The surface this antibody covers is mostly greasy. Exposed aromatic side chains and prolines sit on loops and neighbouring strands, with a lysine, a glutamate and a few small polar groups among them. It belongs to a molybdopterin oxidoreductase from the Terrabacteria group, and the sequence used here may be only one domain of it.

Everything below, structures and binding outcomes alike, comes from computation; nothing was measured in a laboratory.

Target: MGEGTPVLLQTIVEFEGKGFFNPQMLDLRYVVPANRTTGMLYFRAGSTISSLVNVSILRNGQVLRYFPVAADSAIHVSLAIVEEHPAGTVLDVCVAGEGSGLLILDLGYLEV

Starting antibody, heavy and light variable domains: VH: EVQLVESGGGLVQPGGSLRLSCAASGFTLSDYFIHWVRQAPGKGLEWVAYIFTPIGLTSYADSVKGRFTISADTSKNTAYLQMNSLRAEDTAVYYCARHEYGRPTGLDYWGQGTLVTVSS VL: DIQMTQSPSSLSASVGDRVTITCRASQSISDNLAWYQQKPGKAPKLLIYSADLLESGVPSRFSGSRSGTDFTLTISSLQPEDFATYYCQQMYSSPATFGQGTKVEIK

Here is the predicted structure of the unmutated complex.
Amino acid sequence: MGEGTPVLLQTIVEFEGKGFFNPQMLDLRYVVPANRTTGMLYFRAGSTISSLVNVSILRNGQVLRYFPVAADSAIHVSLAIVEEHPAGTVLDVCVAGEGSGLLILDLGYLEV
Amino acid sequence: EVQLVESGGGLVQPGGSLRLSCAASGFTLSDYFIHWVRQAPGKGLEWVAYIFTPIGLTSYADSVKGRFTISADTSKNTAYLQMNSLRAEDTAVYYCARHEYGRPTGLDYWGQGTLVTVSS
Amino acid sequence: DIQMTQSPSSLSASVGDRVTITCRASQSISDNLAWYQQKPGKAPKLLIYSADLLESGVPSRFSGSRSGTDFTLTISSLQPEDFATYYCQQMYSSPATFGQGTKVEIK
């Protein structure tokens, strides 16, 4: 695990919410490479949106985790060691919220 | 078969308390927002509250904030509405209804309702 | 809070008539609007979700449309079982407010 290759996905997204009950897929897909196993190291999100947003991580199209981010706030969540994803696993990010603003996303992966 | 069954309604004096239950069957409660919607006699529908258990999220109408508490017991697949400091204007049929997270908006299944009467 | 202004509050119509009911949102809600039918003593029934999508098992004579913040429920040819009260609801944000309802009665 400690000798793996880190993969960092960082982006700033101009988000225009379609409502808190209507999640939108972001263009932030990660696919575990062939002959590799990937663990998520951390999830960070910052939001300038003036209401709660719910960030979710999808594994092969199904919700894996929810990360709610309070209005005008940021979160950091350490995810090390619990979840390993085999080669070919697709990880996507969805966001649900109202209003508009910037989302600053920083996802850390470790490929072994 | 998807079903929602409300229970716990009845007659209560002003200032009293009552706990409503919404027993779900045919679906897993934690995949859905569970809403409470009420309707006073001869009046329209009023949204009251929702819960989304996976993130512990609740929300309330201003008319009930501080007096009502929505909760759930996922092991019993049941949501609850604890109603305290009841007032005459809380008299209504109380419905629970569901809304799937990540699906287009709409309350697709409703219970039959349970009547709460706050006596005067 | 988002206010939903529904009109008319009531209407009278005959079997076979085309019936139109409108809801106006006090702000943009995108397509986050549902329409419900409610008969006396019964729970509401979802007809239209996401402004214009027909719920499973609902007759095709029901349709929804959106123009900006104005939403319309149309019954193309009213049937005897369609005499009921109709509600719109926004589901963009909490509180998920309803319109005041439209009662459709037999002329």

Residues are numbered sequentially along each chain shown, not by an antibody scheme. In the starting model, heavy F33, Y50 and H99 pack against the target's F20 and F21, while heavy F52, P54 and I55 cover its Y66. Heavy Y101 reaches P23, Y66 and N54. Light Y92 lies over K18, G19 and E98. Each variant below is compared with the baseline, the best design so far, and replaces it only if it ranks higher.

## Heavy F52L / light S94I

What if one aromatic becomes smaller and one polar residue becomes greasy? Heavy F52, in CDR-H2, packs on the target's Y66. Light S94, in CDR-L3, has no lasting contact with the target.

The pair is predicted to bind better and becomes the baseline. L52 still covers Y66, and I94 now packs on F20 and F21. A likely reason is that isoleucine suits these two phenylalanines better than serine, though the two replacements were not separated.

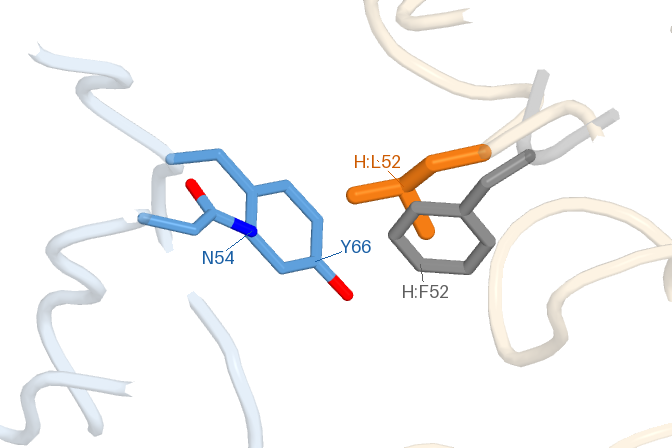
Heavy F52L beside the target's N54 and Y66, with the old side chain in gray, the new one in orange and the target's residues in blue. Here and below, any dashes link polar atoms that lie close in one sampled model; the text counts only contacts that most of the models share.

## Heavy I55V/H99F

Can the baseline take a slimmer residue in CDR-H2 and a phenylalanine in CDR-H3? Heavy I55 packs on the target's Y66 and P68, and heavy H99 on F21.

The predicted effect is strongly negative, so the baseline stays. Oddly, V55 and F99 keep those same contacts. The visible change is at heavy Y101, which loses V63 and swaps its hydrogen bond to S56 for bonds to N54. That hardly accounts for so large a drop.

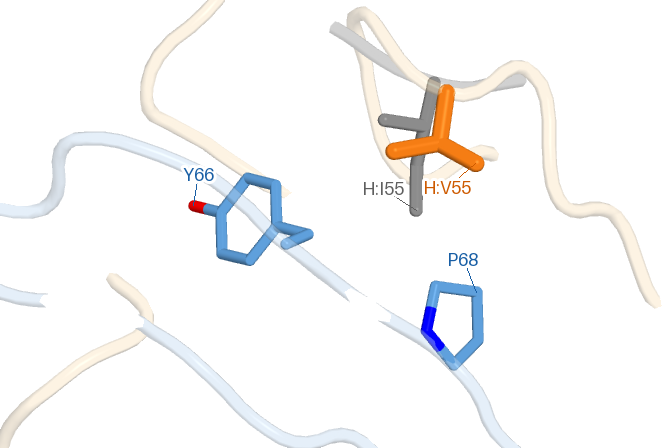
Heavy I55V next to the target's Y66 and P68.

## Heavy S30A/L52P/L57Y

What do three replacements across CDR-H1 and CDR-H2 do together? Heavy S30 only grazes the target's Y66, heavy L52 packs on Y66, and heavy L57 packs on the target's own L52 and on P68.

This variant ranks far lower and is set aside. Y57 holds both of its partners, but P52 makes only slight contact with Y66, and A30 makes no steady contact. Heavy I55 also loses P68, and Y101 loses V63. Proline is smaller than leucine, which may leave Y66 less well covered.

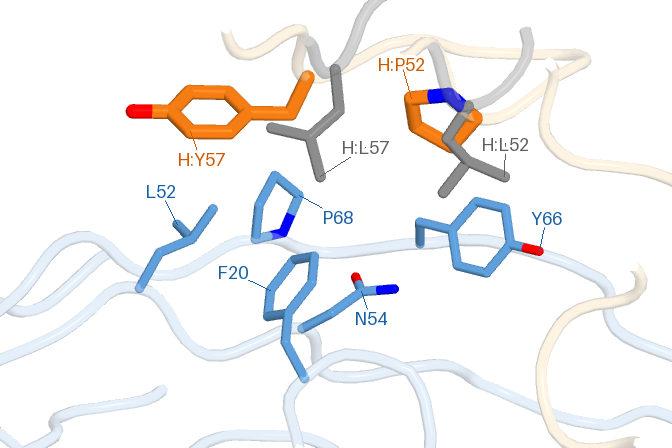
Heavy L52P and L57Y among the target's F20, L52, N54, Y66 and P68.

## Heavy L57I / light A96P

Does a change of shape at heavy 57 combine well with a proline in CDR-L3? Heavy L57 touches the target's L52 and P68; light A96 has no steady partner.

The combination is predicted to bind worse, and the baseline holds. I57 keeps P68 but loses the target's L52, a plausible cost of reshaping the side chain. Against that, P96 packs on F21, and heavy D31 gains contacts with V63 and Y66, so the contacts point both ways.

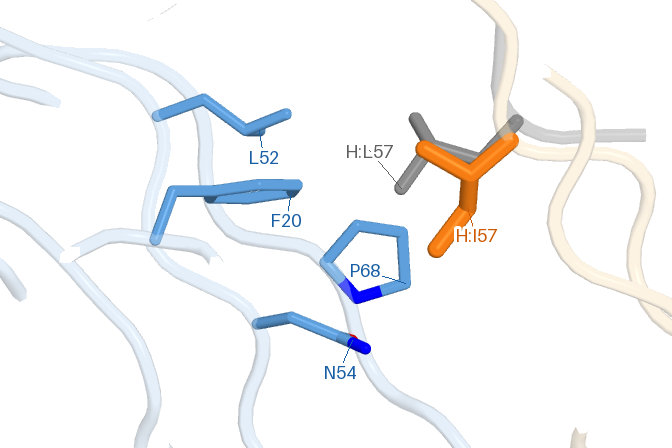
Heavy L57I near the target's F20, L52, N54 and P68.

## Heavy L57W/P104F / light I94Y

Would larger aromatics fill this surface better? Heavy L57 packs on the target's L52 and P68, heavy P104 on N22, and light I94 on F20 and F21.

The trio is predicted to be severely damaging, and the baseline is unchanged. The model cannot place this variant reliably, so there are no new contacts to interpret. All three side chains are bulkier than those they replace, and crowding is one possible cause.

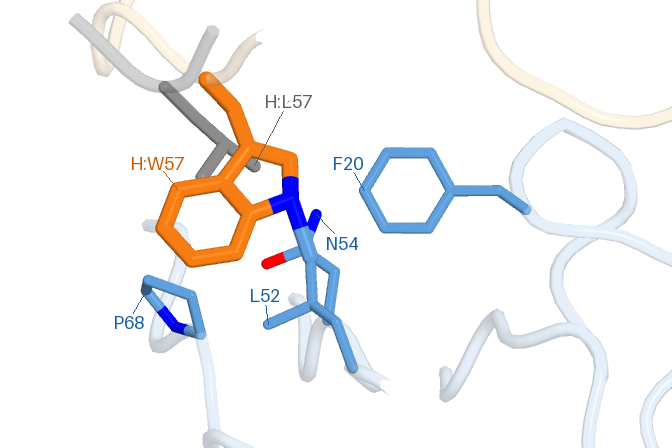
Heavy L57W in the region of the target's F20, L52, N54 and P68.

## Heavy I55V/T105P

What if valine at heavy 55 comes with a proline late in CDR-H3? I55 packs on the target's Y66 and P68, while T105 has no steady contact.

Again the variant ranks far lower and is not carried forward. P105 does pack on F21 and N22, and light N32 gains a hydrogen bond to N22. V55, however, keeps Y66 and loses P68, as might be expected of a smaller side chain. That is a modest loss for such a large predicted penalty.

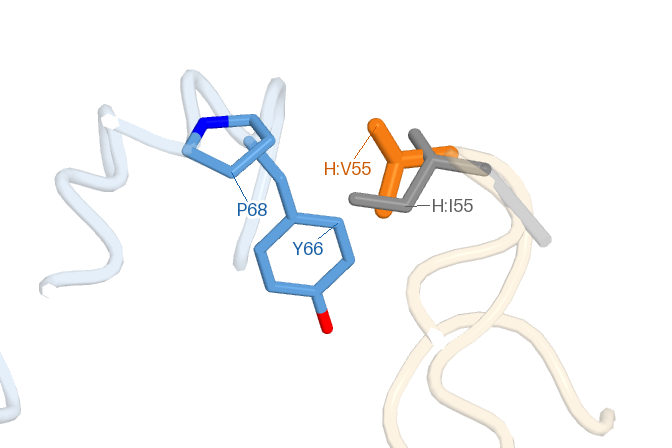
Heavy I55V facing the target's Y66 and P68.

## Heavy H99F / light D31S

How does phenylalanine at heavy 99 fare when a light-chain acid is also removed? H99 packs on the target's F21; light D31, in CDR-L1, has no steady target contact.

The predicted effect is negative by a wide margin, leaving the baseline in place. No trustworthy pose emerges, so the model cannot show which replacement is responsible, or why.

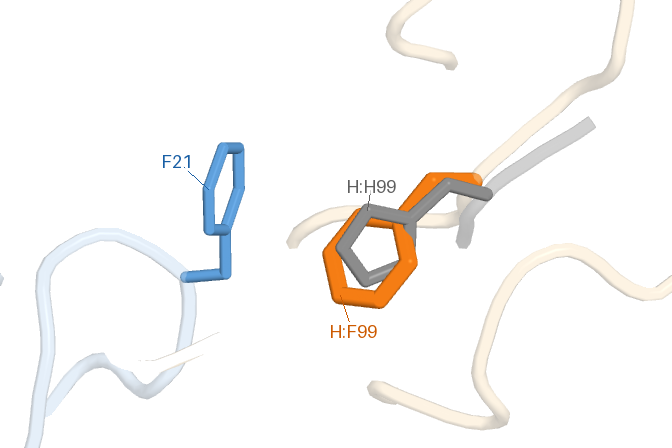
Heavy H99F beside the target's F21.

## Heavy I55V/L57I

What happens when two neighbouring CDR-H2 side chains are both reshaped? I55 covers the target's Y66 and P68, and L57 covers its L52 and P68.

The double replacement ranks lower than the baseline, which remains. V55 retains both contacts, while I57 keeps P68 but again loses the target's L52. Poorer greasy coverage there may contribute, although the two replacements cannot be told apart.

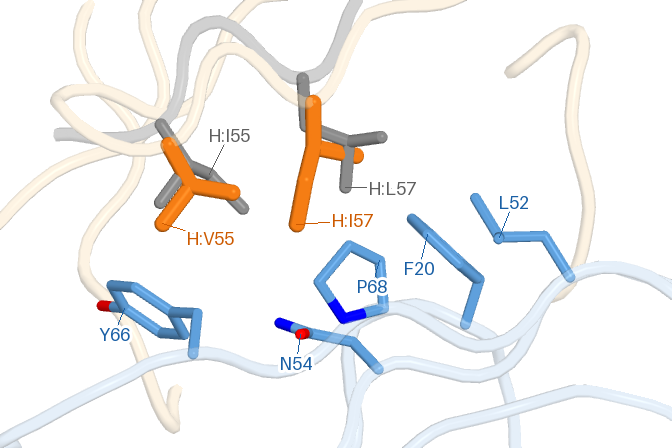
Heavy I55V and L57I around the target's F20, L52, N54, Y66 and P68.

## Heavy H99F/T105P

Do these two CDR-H3 replacements work as a pair? H99 packs on the target's F21, and T105 has no steady partner.

Together they are predicted to bind worse, and the baseline survives. Yet F99 stays on F21, P105 packs on F21 and N22, and light N32 adds a hydrogen bond to N22. Nothing in these contacts explains the result.

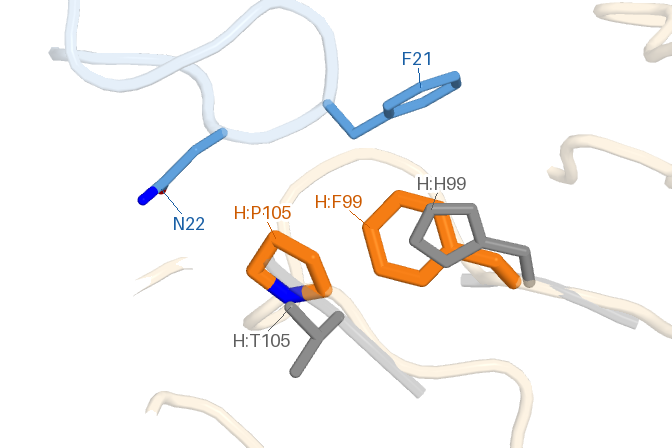
Heavy H99F and T105P with the target's F21 and N22.

## Heavy H99F/T105P / light A96P

What does light A96P add to that same heavy pair? In the baseline, H99 sits on the target's F21, while T105 and light A96 have no steady contact.

This time the variant is predicted to be advantageous, and it becomes the baseline. The heavy-chain contacts with F21 and N22 return, P96 now packs on F21 as well, and heavy D31 hydrogen-bonds to Y66. Only A96P separates this variant from the previous one, so it makes the difference in this setting, perhaps by adding nonpolar cover to F21.

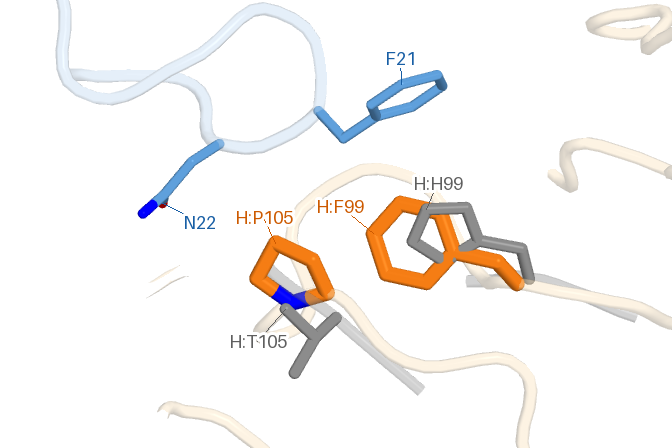
Heavy H99F and T105P against the target's F21 and N22, in the variant that also carries light A96P.

## Heavy G102S / light P96D

Can light 96 carry a charge instead, with a serine at heavy 102? Light P96 packs on the target's F21, and heavy G102 makes only slight contact with P23.

The outcome is predicted to be much worse, and the baseline is kept. The variant has no dependable pose. A charged aspartate is a poor chemical match for greasy F21, which may be part of the problem, but G102S could matter too.

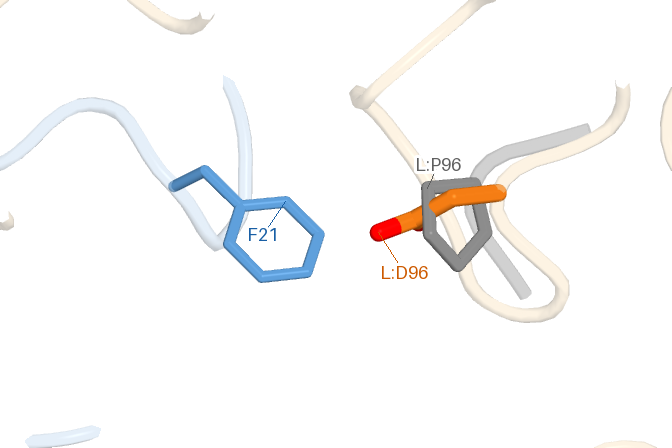
Light P96D laid onto the earlier design's pose, near the target's F21.

## Heavy Y101G / light Y92L

How much rests on two tyrosines, one from each chain? Heavy Y101 packs on the target's P23, V63 and Y66 and hydrogen-bonds to S56. Light Y92 packs on K18, G19 and E98, and bonds to the backbone of G99.

Replacing both is predicted to be highly damaging, so neither change is kept. G101 has no side chain to pack with and offers only a backbone hydrogen bond to Y66. L92 keeps G19 and the backbone pairing with F20, but loses K18, E98 and G99. Lost packing and polar contact probably both count.

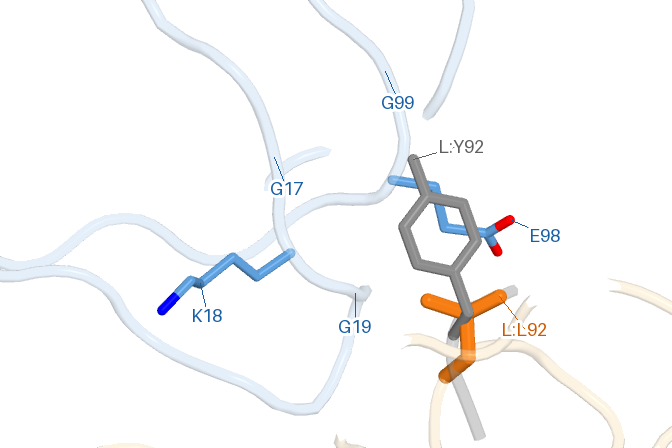
Light Y92L over the target's G17, K18, G19, E98 and G99.

## Heavy L52V/T53V/Y101F

Is the ring at heavy 101 enough without its hydroxyl, when two CDR-H2 residues also become valine? L52 packs on the target's Y66, T53 merely brushes it, and Y101 contacts P23, V63, Y66 and S56.

The triple variant ranks far below the baseline, which stands. V52 remains on Y66. F101 keeps P23 and Y66 and picks up the target's N54 and A96, but loses V63. Without a hydroxyl, it cannot make the side-chain hydrogen bond to S56, a likely part of the cost.

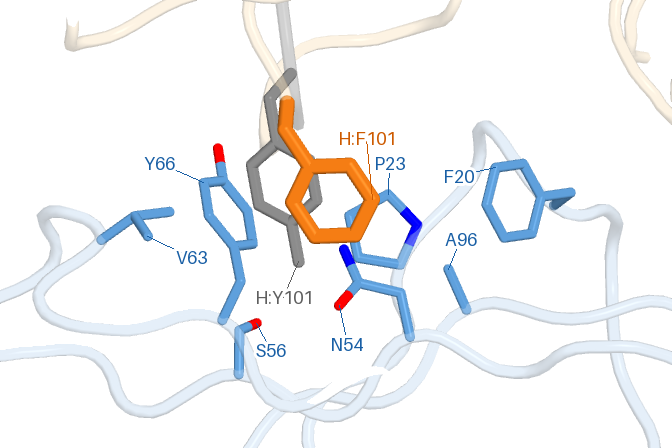
Heavy Y101F among the target's F20, P23, N54, S56, V63, Y66 and A96.

## Heavy R103V/P105N

What if CDR-H3 loses a positive charge and its proline at 105 turns polar? R103 has only marginal contact with the target's F21, while P105 packs on F21 and N22.

The predicted effect is strongly negative, and the baseline stays put. N105 has no steady contact, and V103 makes only a slight one with P23. Polar asparagine may suit F21 less well than proline. Elsewhere, Y101 loses its bond to S56.

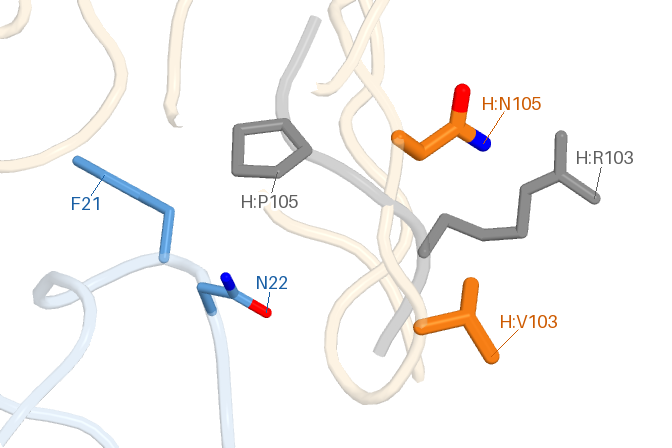
Heavy R103V and P105N by the target's F21 and N22.

## Heavy F99H / light P95D

Does histidine fit at heavy 99 now that its surroundings have changed, with an aspartate at light 95? F99 packs on the target's F21, and light P95 has no steady contact.

The variant ranks higher and becomes the baseline. H99 stays on F21, and D95 still touches nothing steadily. Light I94 gains a backbone hydrogen bond to E98 but loses F21, and heavy P105 loses N22. The contacts do not clearly explain the gain, and the two replacements were never separated.

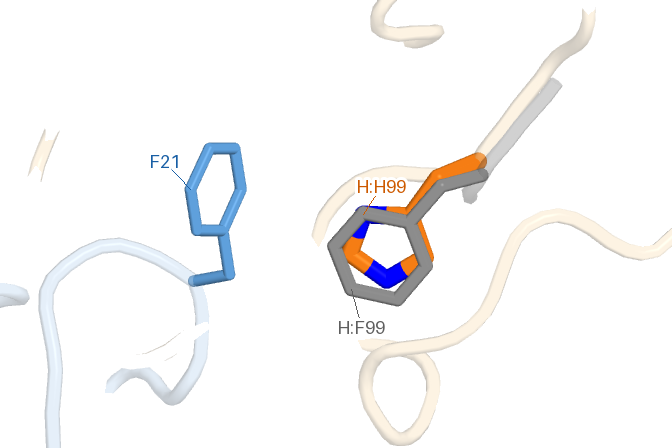
Heavy F99H at the target's F21.

## The best design

This last variant is the overall best, predicted to bind far better than the starting antibody. It differs by heavy F52L and T105P and light S94I, P95D and A96P; heavy 99 is histidine again.

Best design, heavy and light variable domains: VH: EVQLVESGGGLVQPGGSLRLSCAASGFTLSDYFIHWVRQAPGKGLEWVAYILTPIGLTSYADSVKGRFTISADTSKNTAYLQMNSLRAEDTAVYYCARHEYGRPPGLDYWGQGTLVTVSS VL: DIQMTQSPSSLSASVGDRVTITCRASQSISDNLAWYQQKPGKAPKLLIYSADLLESGVPSRFSGSRSGTDFTLTISSLQPEDFATYYCQQMYSIDPTFGQGTKVEIK

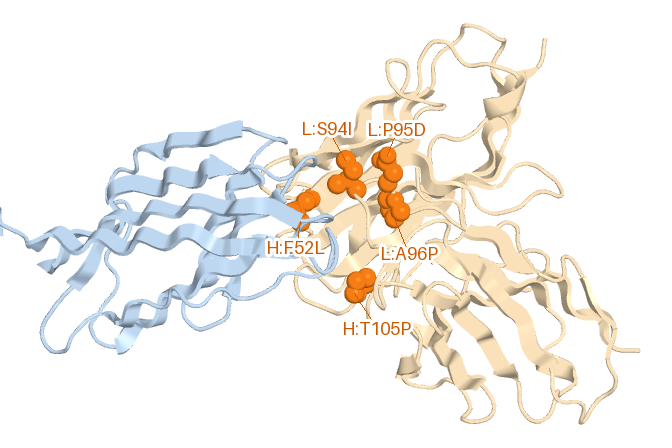
The whole complex, with the target in pale blue, the antibody in pale orange and the side chains that differ from the start as orange spheres.

## What this target wants from a binder

The predictions favor greasy side chains over the target's F20 and F21. Heavy F33 and Y50 pack there throughout much of the series, light 94 favors isoleucine, and light 96 favors proline alongside heavy P105. Heavy 99 can be histidine or phenylalanine, depending on its neighbours.

Over Y66, P68 and the target's L52, the best design uses heavy L52, P54, I55 and L57. Every variant that alters I55 or L57 ranks lower, though always with other replacements present, so keeping both is the cautious choice.

Tyrosine looks valuable at heavy 101 and light 92, where one side chain can combine packing with hydrogen bonding. Light N32 adds polar contacts with K18 and N22.

Best avoided, on these predictions, are a charge at light 96, asparagine at heavy 105, and several bulky aromatics introduced at once. Contacts alone are an imperfect guide: some variants keep or gain them and still rank lower.